Q: The target is 2-C-methyl-D-erythritol 4-phosphate cytidylyltransferase from Pseudomonas paraeruginosa: MTTSDLPAFWTVIPAAGVGSRMRADRPKQYLDLAGRTVIERTLDCFLEHPMLRGLVVCLAEDDPYWPGLDCAASRHVQRAAGGVERADSVLSGLLRLLELGARADDWVLVHDAARPNLTRGDLDRLLEELAEDPVGGLLAVPARDTLKRSDRDGRVSETIDRSVVWLAYTPQMFRLGALHRALADALVAGVAITDEASAMEWAGYAPKLVEGRADNLKITTPEDLLRLQRSFPH

The starting design is a 76-residue minibinder: SKVEKEAREIKEAAARQLQNAKENPAHGEKLFKNFLKNWKKVFRKASIAKKKALIKALEEDPEMFKELIKELKKLM

Modelled complex:
Amino acid sequence: MTTSDLPAFWTVIPAAGVGSRMRADRPKQYLDLAGRTVIERTLDCFLEHPMLRGLVVCLAEDDPYWPGLDCAASRHVQRAAGGVERADSVLSGLLRLLELGARADDWVLVHDAARPNLTRGDLDRLLEELAEDPVGGLLAVPARDTLKRSDRDGRVSETIDRSVVWLAYTPQMFRLGALHRALADALVAGVAITDEASAMEWAGYAPKLVEGRADNLKITTPEDLLRLQRSFPH
Amino acid sequence: SKVEKEAREIKEAAARQLQNAKENPAHGEKLFKNFLKNWKKVFRKASIAKKKALIKALEEDPEMFKELIKELKKLM
Repeated sequence: MTTSDLPAFWTVIPAAGVGSRMRADRPKQYLDLAGRTVIERTLDCFLEHPMLRGLVVCLAEDDPYWPGLDCAASRHVQRAAGGVERADSVLSGLLRLLELGARADDWVLVHDAARPNLTRGDLDRLLEELAEDPVGGLLAVPARDTLKRSDRDGRVSETIDRSVVWLAYTPQMFRLGALHRALADALVAGVAITDEASAMEWAGYAPKLVEGRADNLKITTPEDLLRLQRSFPH
Repeated sequence: SKVEKEAREIKEAAARQLQNAKENPAHGEKLFKNFLKNWKKVFRKASIAKKKALIKALEEDPEMFKELIKELKKLM
């Protein structure tokens, strides 16, 4: 059985951020991860997928690193302008997909540029689980640690029931038209949007959680990068 | 005006949210509760002019927005 039974999809990678917590001389997506940049590793899982229709990377206007990467010349990869916030970058990417021939009913996956360890198994699971879903959803992992709520003085006010708490990961997978409308409406209303799922929630939908691997981590610190280097080249 | 345009765009977003919640009845009450909470937050931060424009726009469809109008008027 080939993967051709999975739905076709488009991908948007918001990558205009600078990653200041890394304290590096360049944005974190351009740091080395076992001989290739973080962003190159991140794109590999998608570019190798037979159901990918096209991929848009949202970049700062003056990004000097992107043109030097081999993936920048791929016929499946196009660029969009990054925005002030993540939501603006994603909107720019969705509009670019429409220019490339995507339709409102097409599936779009939005994925963090700094999550280079997405596995093919997790990607296929997401596509399979959501193919017939009326809304879409996201990769997530159940909370593993005890969670505390704090008061304004930094003291514990409660232990939260973690059995219904999940950590939101990416990709997040939605129909292009619905996601575009949800993000645009949230921005007009001045509502803070942290991820694509939260825009869909605000728009009146209930996205589906799809359990994935906890090692699909987002690189935010130098320690995260070092940990992942040990996972490659395996 | 710019304020009236923004109020009408916000009303249209609210109408879409209510329609989307209807199409998912298993989650409808929870989504509606979040809908009210989120719009109260938006309304509190709005200028007096924008608050008035939004109420006026919502009152064009009073059955659709009955509960929302009721809750937002408490914040005037």

Where do they meet?

A: All structures and binding effects described here are predicted by computation, not measured in a laboratory. The target site combines helical residues, including Arg181, Asp185, Val188, Ala189, Trp202 and Ala203, with a loop carrying Gly204, Tyr205 and Ala206. The binder's first helix presents Ile10, Ala13, Arg16, Gln17 and Asn20. His27 joins from a loop, and Leu31, Asn38, Trp39 and Val42 from the second helix. Each step is compared with the baseline, the best design so far.

Q: What happens with serine in place of the binder's Asn20?

A: Asn20 hydrogen-bonds to the target's Ala203 backbone and to Tyr205, and rests against Gly204 and Tyr205. The change is disfavored by the calculation. No reliable bound arrangement emerges, so serine's contacts are unknown, but it may be too short to make the same hydrogen bonds.

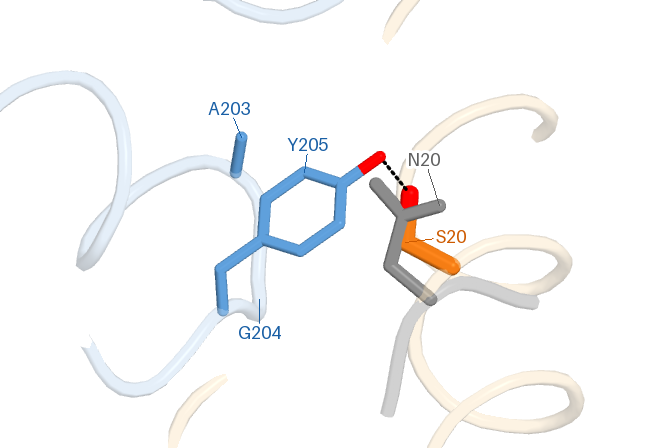
Serine (orange) in place of binder Asn20 (gray), with target Ala203, Gly204 and Tyr205 in blue. Only one of the repeated predictions is pictured each time, with dashes for its possible hydrogen bonds; the text follows the consensus of the predictions, so the two can differ.

Q: And tyrosine in place of the binder's Arg16?

A: Arg16 forms a salt bridge with target Asp185 and lies against target Arg181, despite their like charges. Tyrosine is predicted to be damaging. It touches target Arg181 and Tyr205 and hydrogen-bonds to the latter, while binder Glu12 gains a backbone hydrogen bond with Arg181. However, the salt bridge disappears, as do Asn20's bond to Tyr205 and the contacts of binder His27 and Leu31 with the target loop. Those losses probably outweigh the gains.

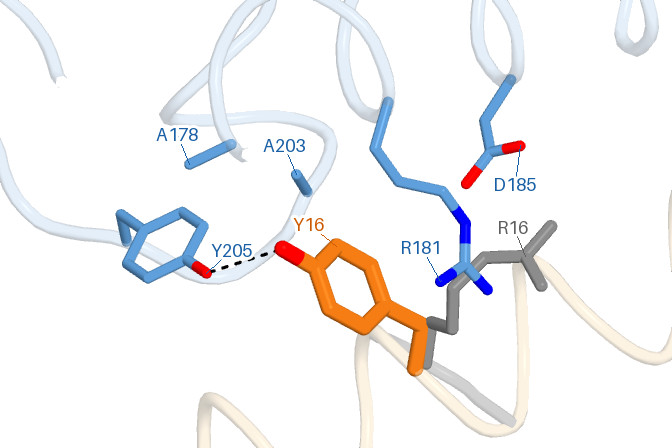
Tyrosine in place of binder Arg16, with target Arg181, Asp185 and Tyr205.

Q: What about leucine in place of Asn38, on the binder's second helix?

A: Asn38 leans on target Trp202. Leucine is predicted to be tolerated, with no clear gain, so the baseline stays. It keeps that contact while others shift: binder Ala13 reaches Trp202 and binder Phe35 reaches target Ala203 and Gly204, but binder Leu31 leaves Gly204 and binder Trp39 leaves target Ala189. These shifts may cancel out.

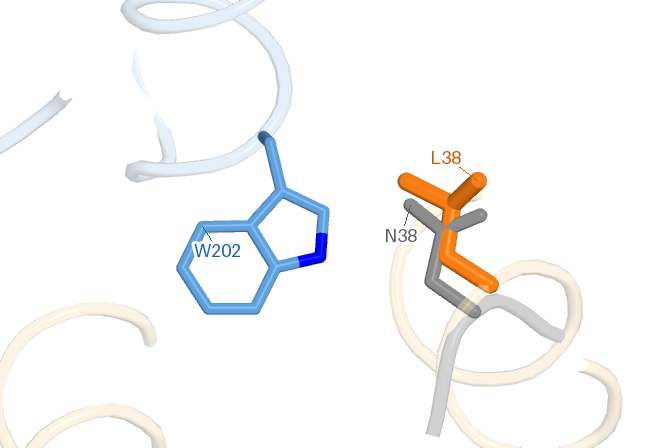
Leucine in place of binder Asn38, beside target Trp202.

Q: How does glutamate in place of the binder's Arg8 fare?

A: Arg8 sits on the first helix without any lasting contact with the target. The calculation is indifferent to this change, and it is not kept. Glutamate makes no lasting contact either, which probably explains why reversing the charge matters so little.

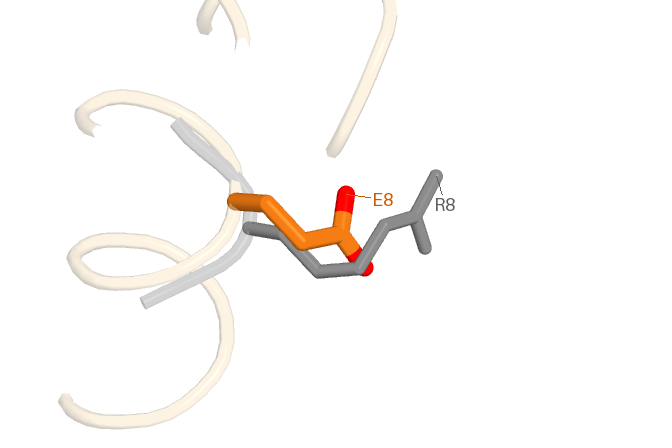
Glutamate in place of binder Arg8, with no target residue near enough to show.

Q: What does glycine in place of the binder's Asn38 do?

A: It removes the side chain that meets target Trp202. The predicted effect is neutral, and asparagine stays. Glycine only grazes the ring. Since leucine and glycine both do about as well as asparagine, this contact seems to contribute little.

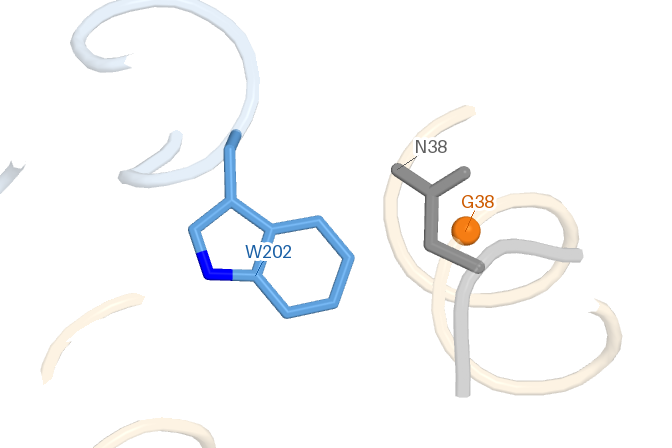
Glycine in place of binder Asn38, beside target Trp202.

Q: And isoleucine in place of Ala13, on the binder's first helix?

A: Ala13 touches target Asp185. This change is strongly favored by the calculation and enters the baseline. Isoleucine retains the Asp185 contact and extends to target Val188 and Trp202, although binder Trp39 loses touch with target Ala189. The larger, branched side chain probably covers hydrophobic surface that alanine's methyl group cannot reach.

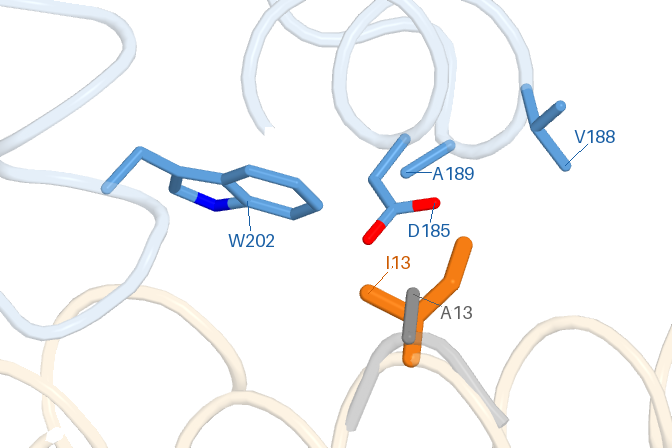
Isoleucine in place of binder Ala13, among target Asp185, Val188, Ala189 and Trp202.

Q: On that baseline, what comes of tryptophan in place of the binder's Arg16?

A: Arg16 still pairs with target Asp185 and lies along target Arg181. Tryptophan is predicted to be severely damaging. Its ring meets target Arg181, Ala182, Ala203 and Tyr205, but cannot form a salt bridge. Binder Ile10 also parts from target Ala189, and binder Asn20 from target Gly204. Broader packing apparently fails to replace the fit of arginine.

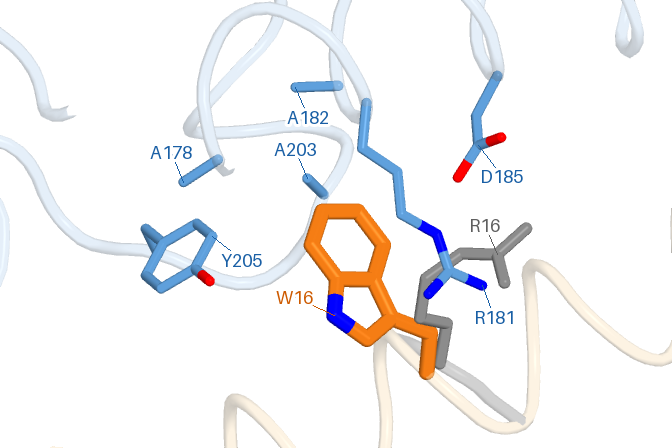
Tryptophan in place of binder Arg16, with target Arg181, Ala182, Asp185, Ala203 and Tyr205.

Q: What about glutamate in place of the same Arg16?

A: The arginine's positive charge sits near both the target's negative Asp185 and its positive Arg181. The calculation strongly disfavors the reversal. Glutamate touches Arg181 and forms a salt bridge with it, but puts a negative charge beside Asp185. Again binder Ile10 loses target Ala189, and binder Asn20 loses target Gly204. The two possible salt bridges do not appear interchangeable.

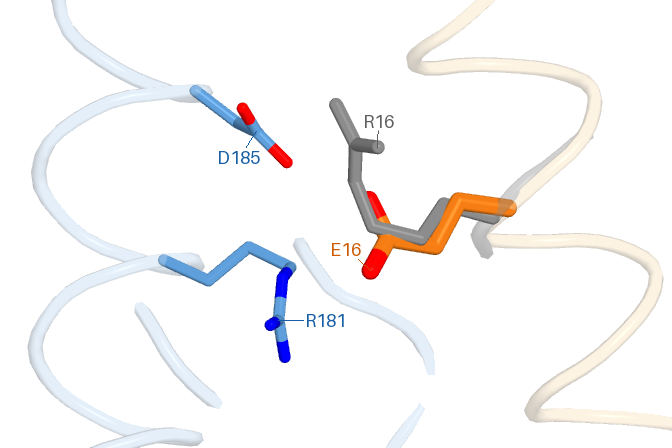
Glutamate in place of binder Arg16, with target Arg181 and Asp185.

Q: And lysine in place of Arg16?

A: Here the binder keeps its charge where arginine bridges to target Asp185 and presses against target Arg181. Lysine is predicted to be highly damaging. The salt bridge survives, but the packing with Arg181 goes while the like charges remain close. Binder Trp39 regains target Ala189 as Ile10 loses it, and binder Asn20 loses its hydrogen bond to target Tyr205. Charge alone thus seems insufficient: arginine's flat guanidinium group may supply pairing and packing together.

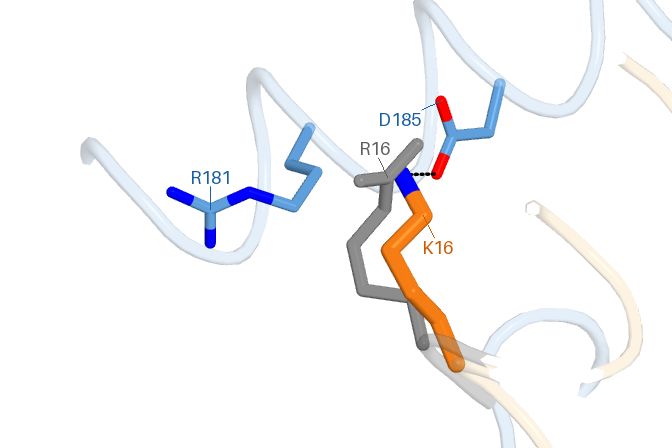
Lysine in place of binder Arg16, with target Arg181 and Asp185.

Q: How does glutamine in place of the binder's Glu9 compare?

A: Glu9, on the first helix, only brushes target Val188. Glutamine is predicted to be tolerated, about level with the baseline, and is not carried forward. It sits more fully against Val188. Binder Ala21 gains a backbone-to-backbone hydrogen bond with target Gly204, and binder Asn24 meets target Tyr205 and Ala206. Why the added contacts bring no benefit is unclear.

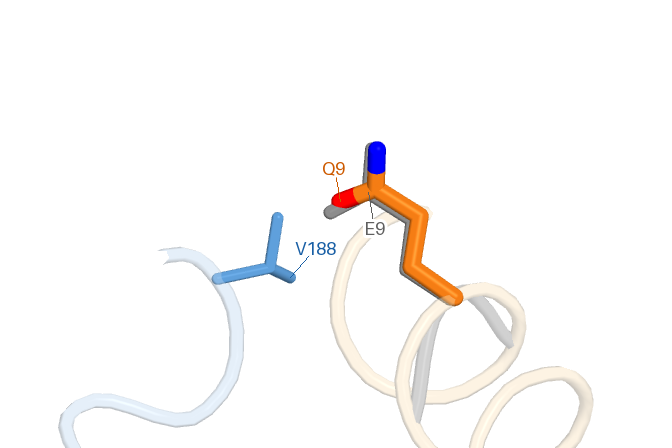
Glutamine in place of binder Glu9, near target Val188.

Q: What happens with isoleucine in place of the binder's Gln17?

A: In the baseline, Gln17 hydrogen-bonds to the backbone of target Trp202 and touches target Ala203. The change is predicted to be advantageous, and joins Ile13 in the baseline. Isoleucine gives up the hydrogen bond and nestles against both residues. Nonpolar packing may be worth more here, since a polar group must shed water to make an interface hydrogen bond.

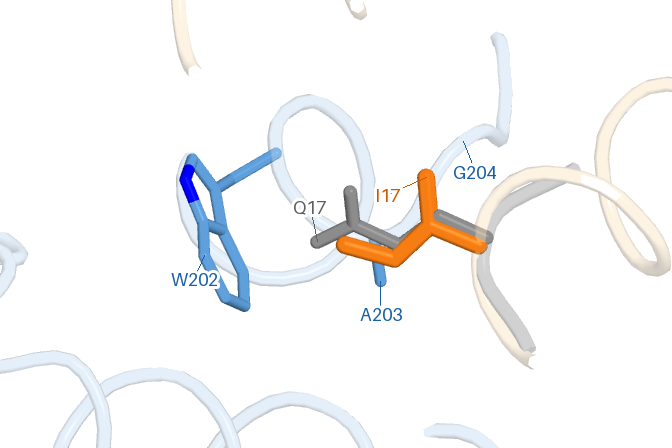
Isoleucine in place of binder Gln17, with target Trp202, Ala203 and Gly204.

Q: And serine in place of the binder's Glu9?

A: Glu9 still makes only glancing contact with target Val188. This step is heavily disfavored by the calculation. Serine brushes Val188 too, so the contacts do not explain the result. One possibility is that serine supports a helix less well than either glutamate or glutamine.

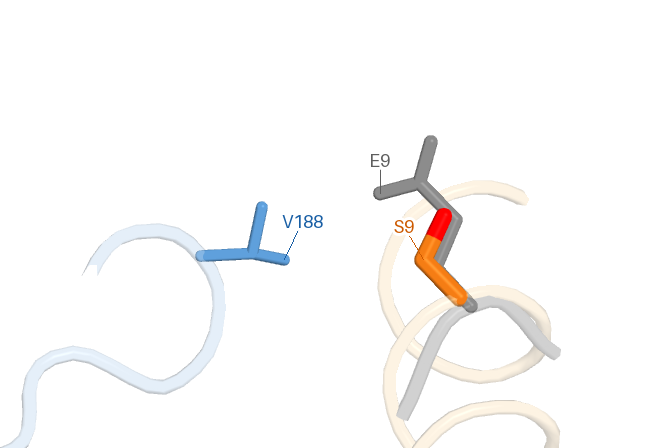
Serine in place of binder Glu9, near target Val188.

Q: What about tyrosine in place of Leu31, on the binder's second helix?

A: Leu31 now rests on target Gly204 and Tyr205. The calculation disfavors tyrosine. It touches Gly204 and hydrogen-bonds to its backbone, but loses Tyr205. Elsewhere, binder Asn24 reaches Tyr205 and binder Ala26 reaches target Ala206. The larger ring may fit this loop less well than leucine, despite the new bond.

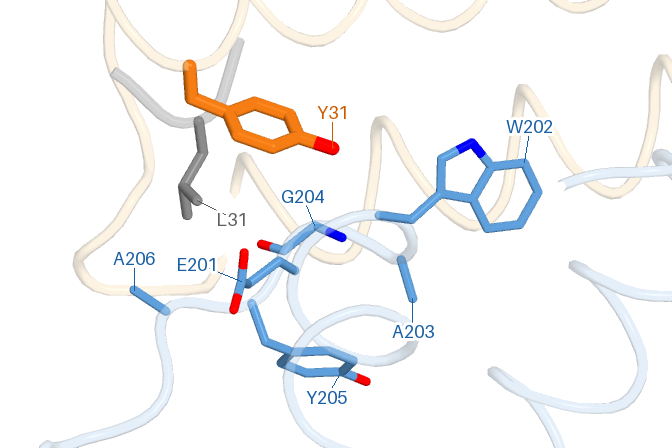
Tyrosine in place of binder Leu31, with the target stretch from Glu201 to Ala206.

Q: And serine in place of that Leu31?

A: The same leucine contacts, with target Gly204 and Tyr205, are involved. Serine is predicted to be slightly damaging. It has no persistent contact with the target, but binder Asn24 meets target Val135 and Tyr205, and binder His27 hydrogen-bonds to the Tyr205 backbone. These may partly offset the loss of leucine's fit.

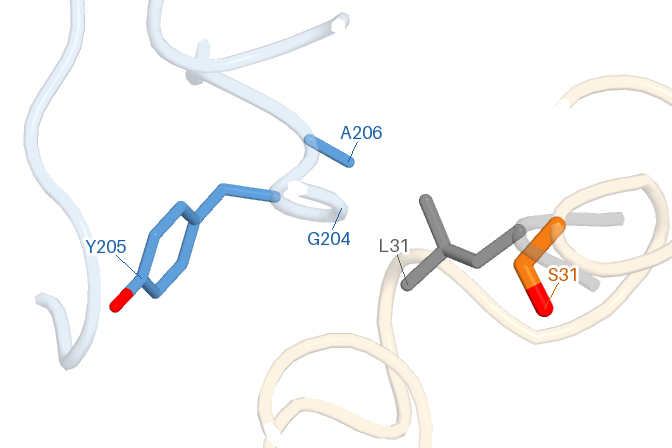
Serine in place of binder Leu31, with target Gly204, Tyr205 and Ala206.

Q: What does isoleucine in place of the binder's Ala21 do?

A: Ala21, on the first helix, scarcely reaches target Gly204. Isoleucine is favored by the calculation and becomes part of the baseline. It settles against Gly204, while binder Asn20 loses that contact but keeps its hydrogen bonds. Glycine leaves its backbone accessible, and the larger side chain probably covers it better.

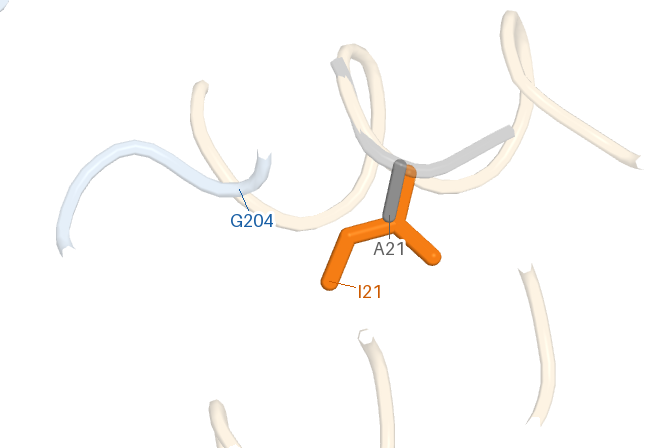
Isoleucine in place of binder Ala21, beside target Gly204.

Q: Which design ranks highest overall?

A: The one with isoleucine in place of each of Ala13, Gln17 and Ala21: SKVEKEAREIKEIAARILQNIKENPAHGEKLFKNFLKNWKKVFRKASIAKKKALIKALEEDPEMFKELIKELKKLM

The calculation favors it over the start by a wide margin, and its interface is modelled with confidence.

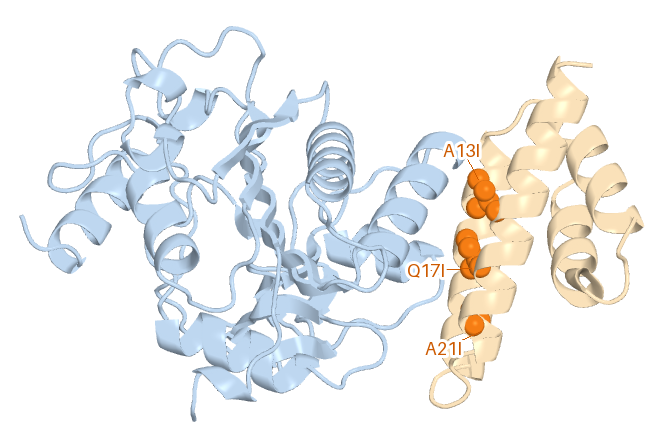
The whole final complex, with the target pale blue, the binder pale orange and the side chains that differ from the start as orange spheres.

Q: So what does this target want from a binder?

A: The predictions favor a hydrophobic ridge along the binder's first helix: Ile13 against target Asp185, Val188 and Trp202, Ile17 against Trp202 and Ala203, and Ile21 against Gly204. Position 13 brings the most marked gain.

Beside that ridge, they favor keeping binder Arg16 for its pairing with target Asp185 and packing with Arg181, and binder Asn20 for its hydrogen bonds to target Ala203 and Tyr205. At binder position 31, leucine suits the target loop better than tyrosine or, narrowly, serine. Positions 8 and 38 accept the changes tried.

The predictions argue against replacing binder Arg16, even with lysine, and against serine at position 20 or at position 9, where glutamate and glutamine both serve. They favor adding nonpolar packing while the polar contacts of Arg16 and Asn20 stay intact.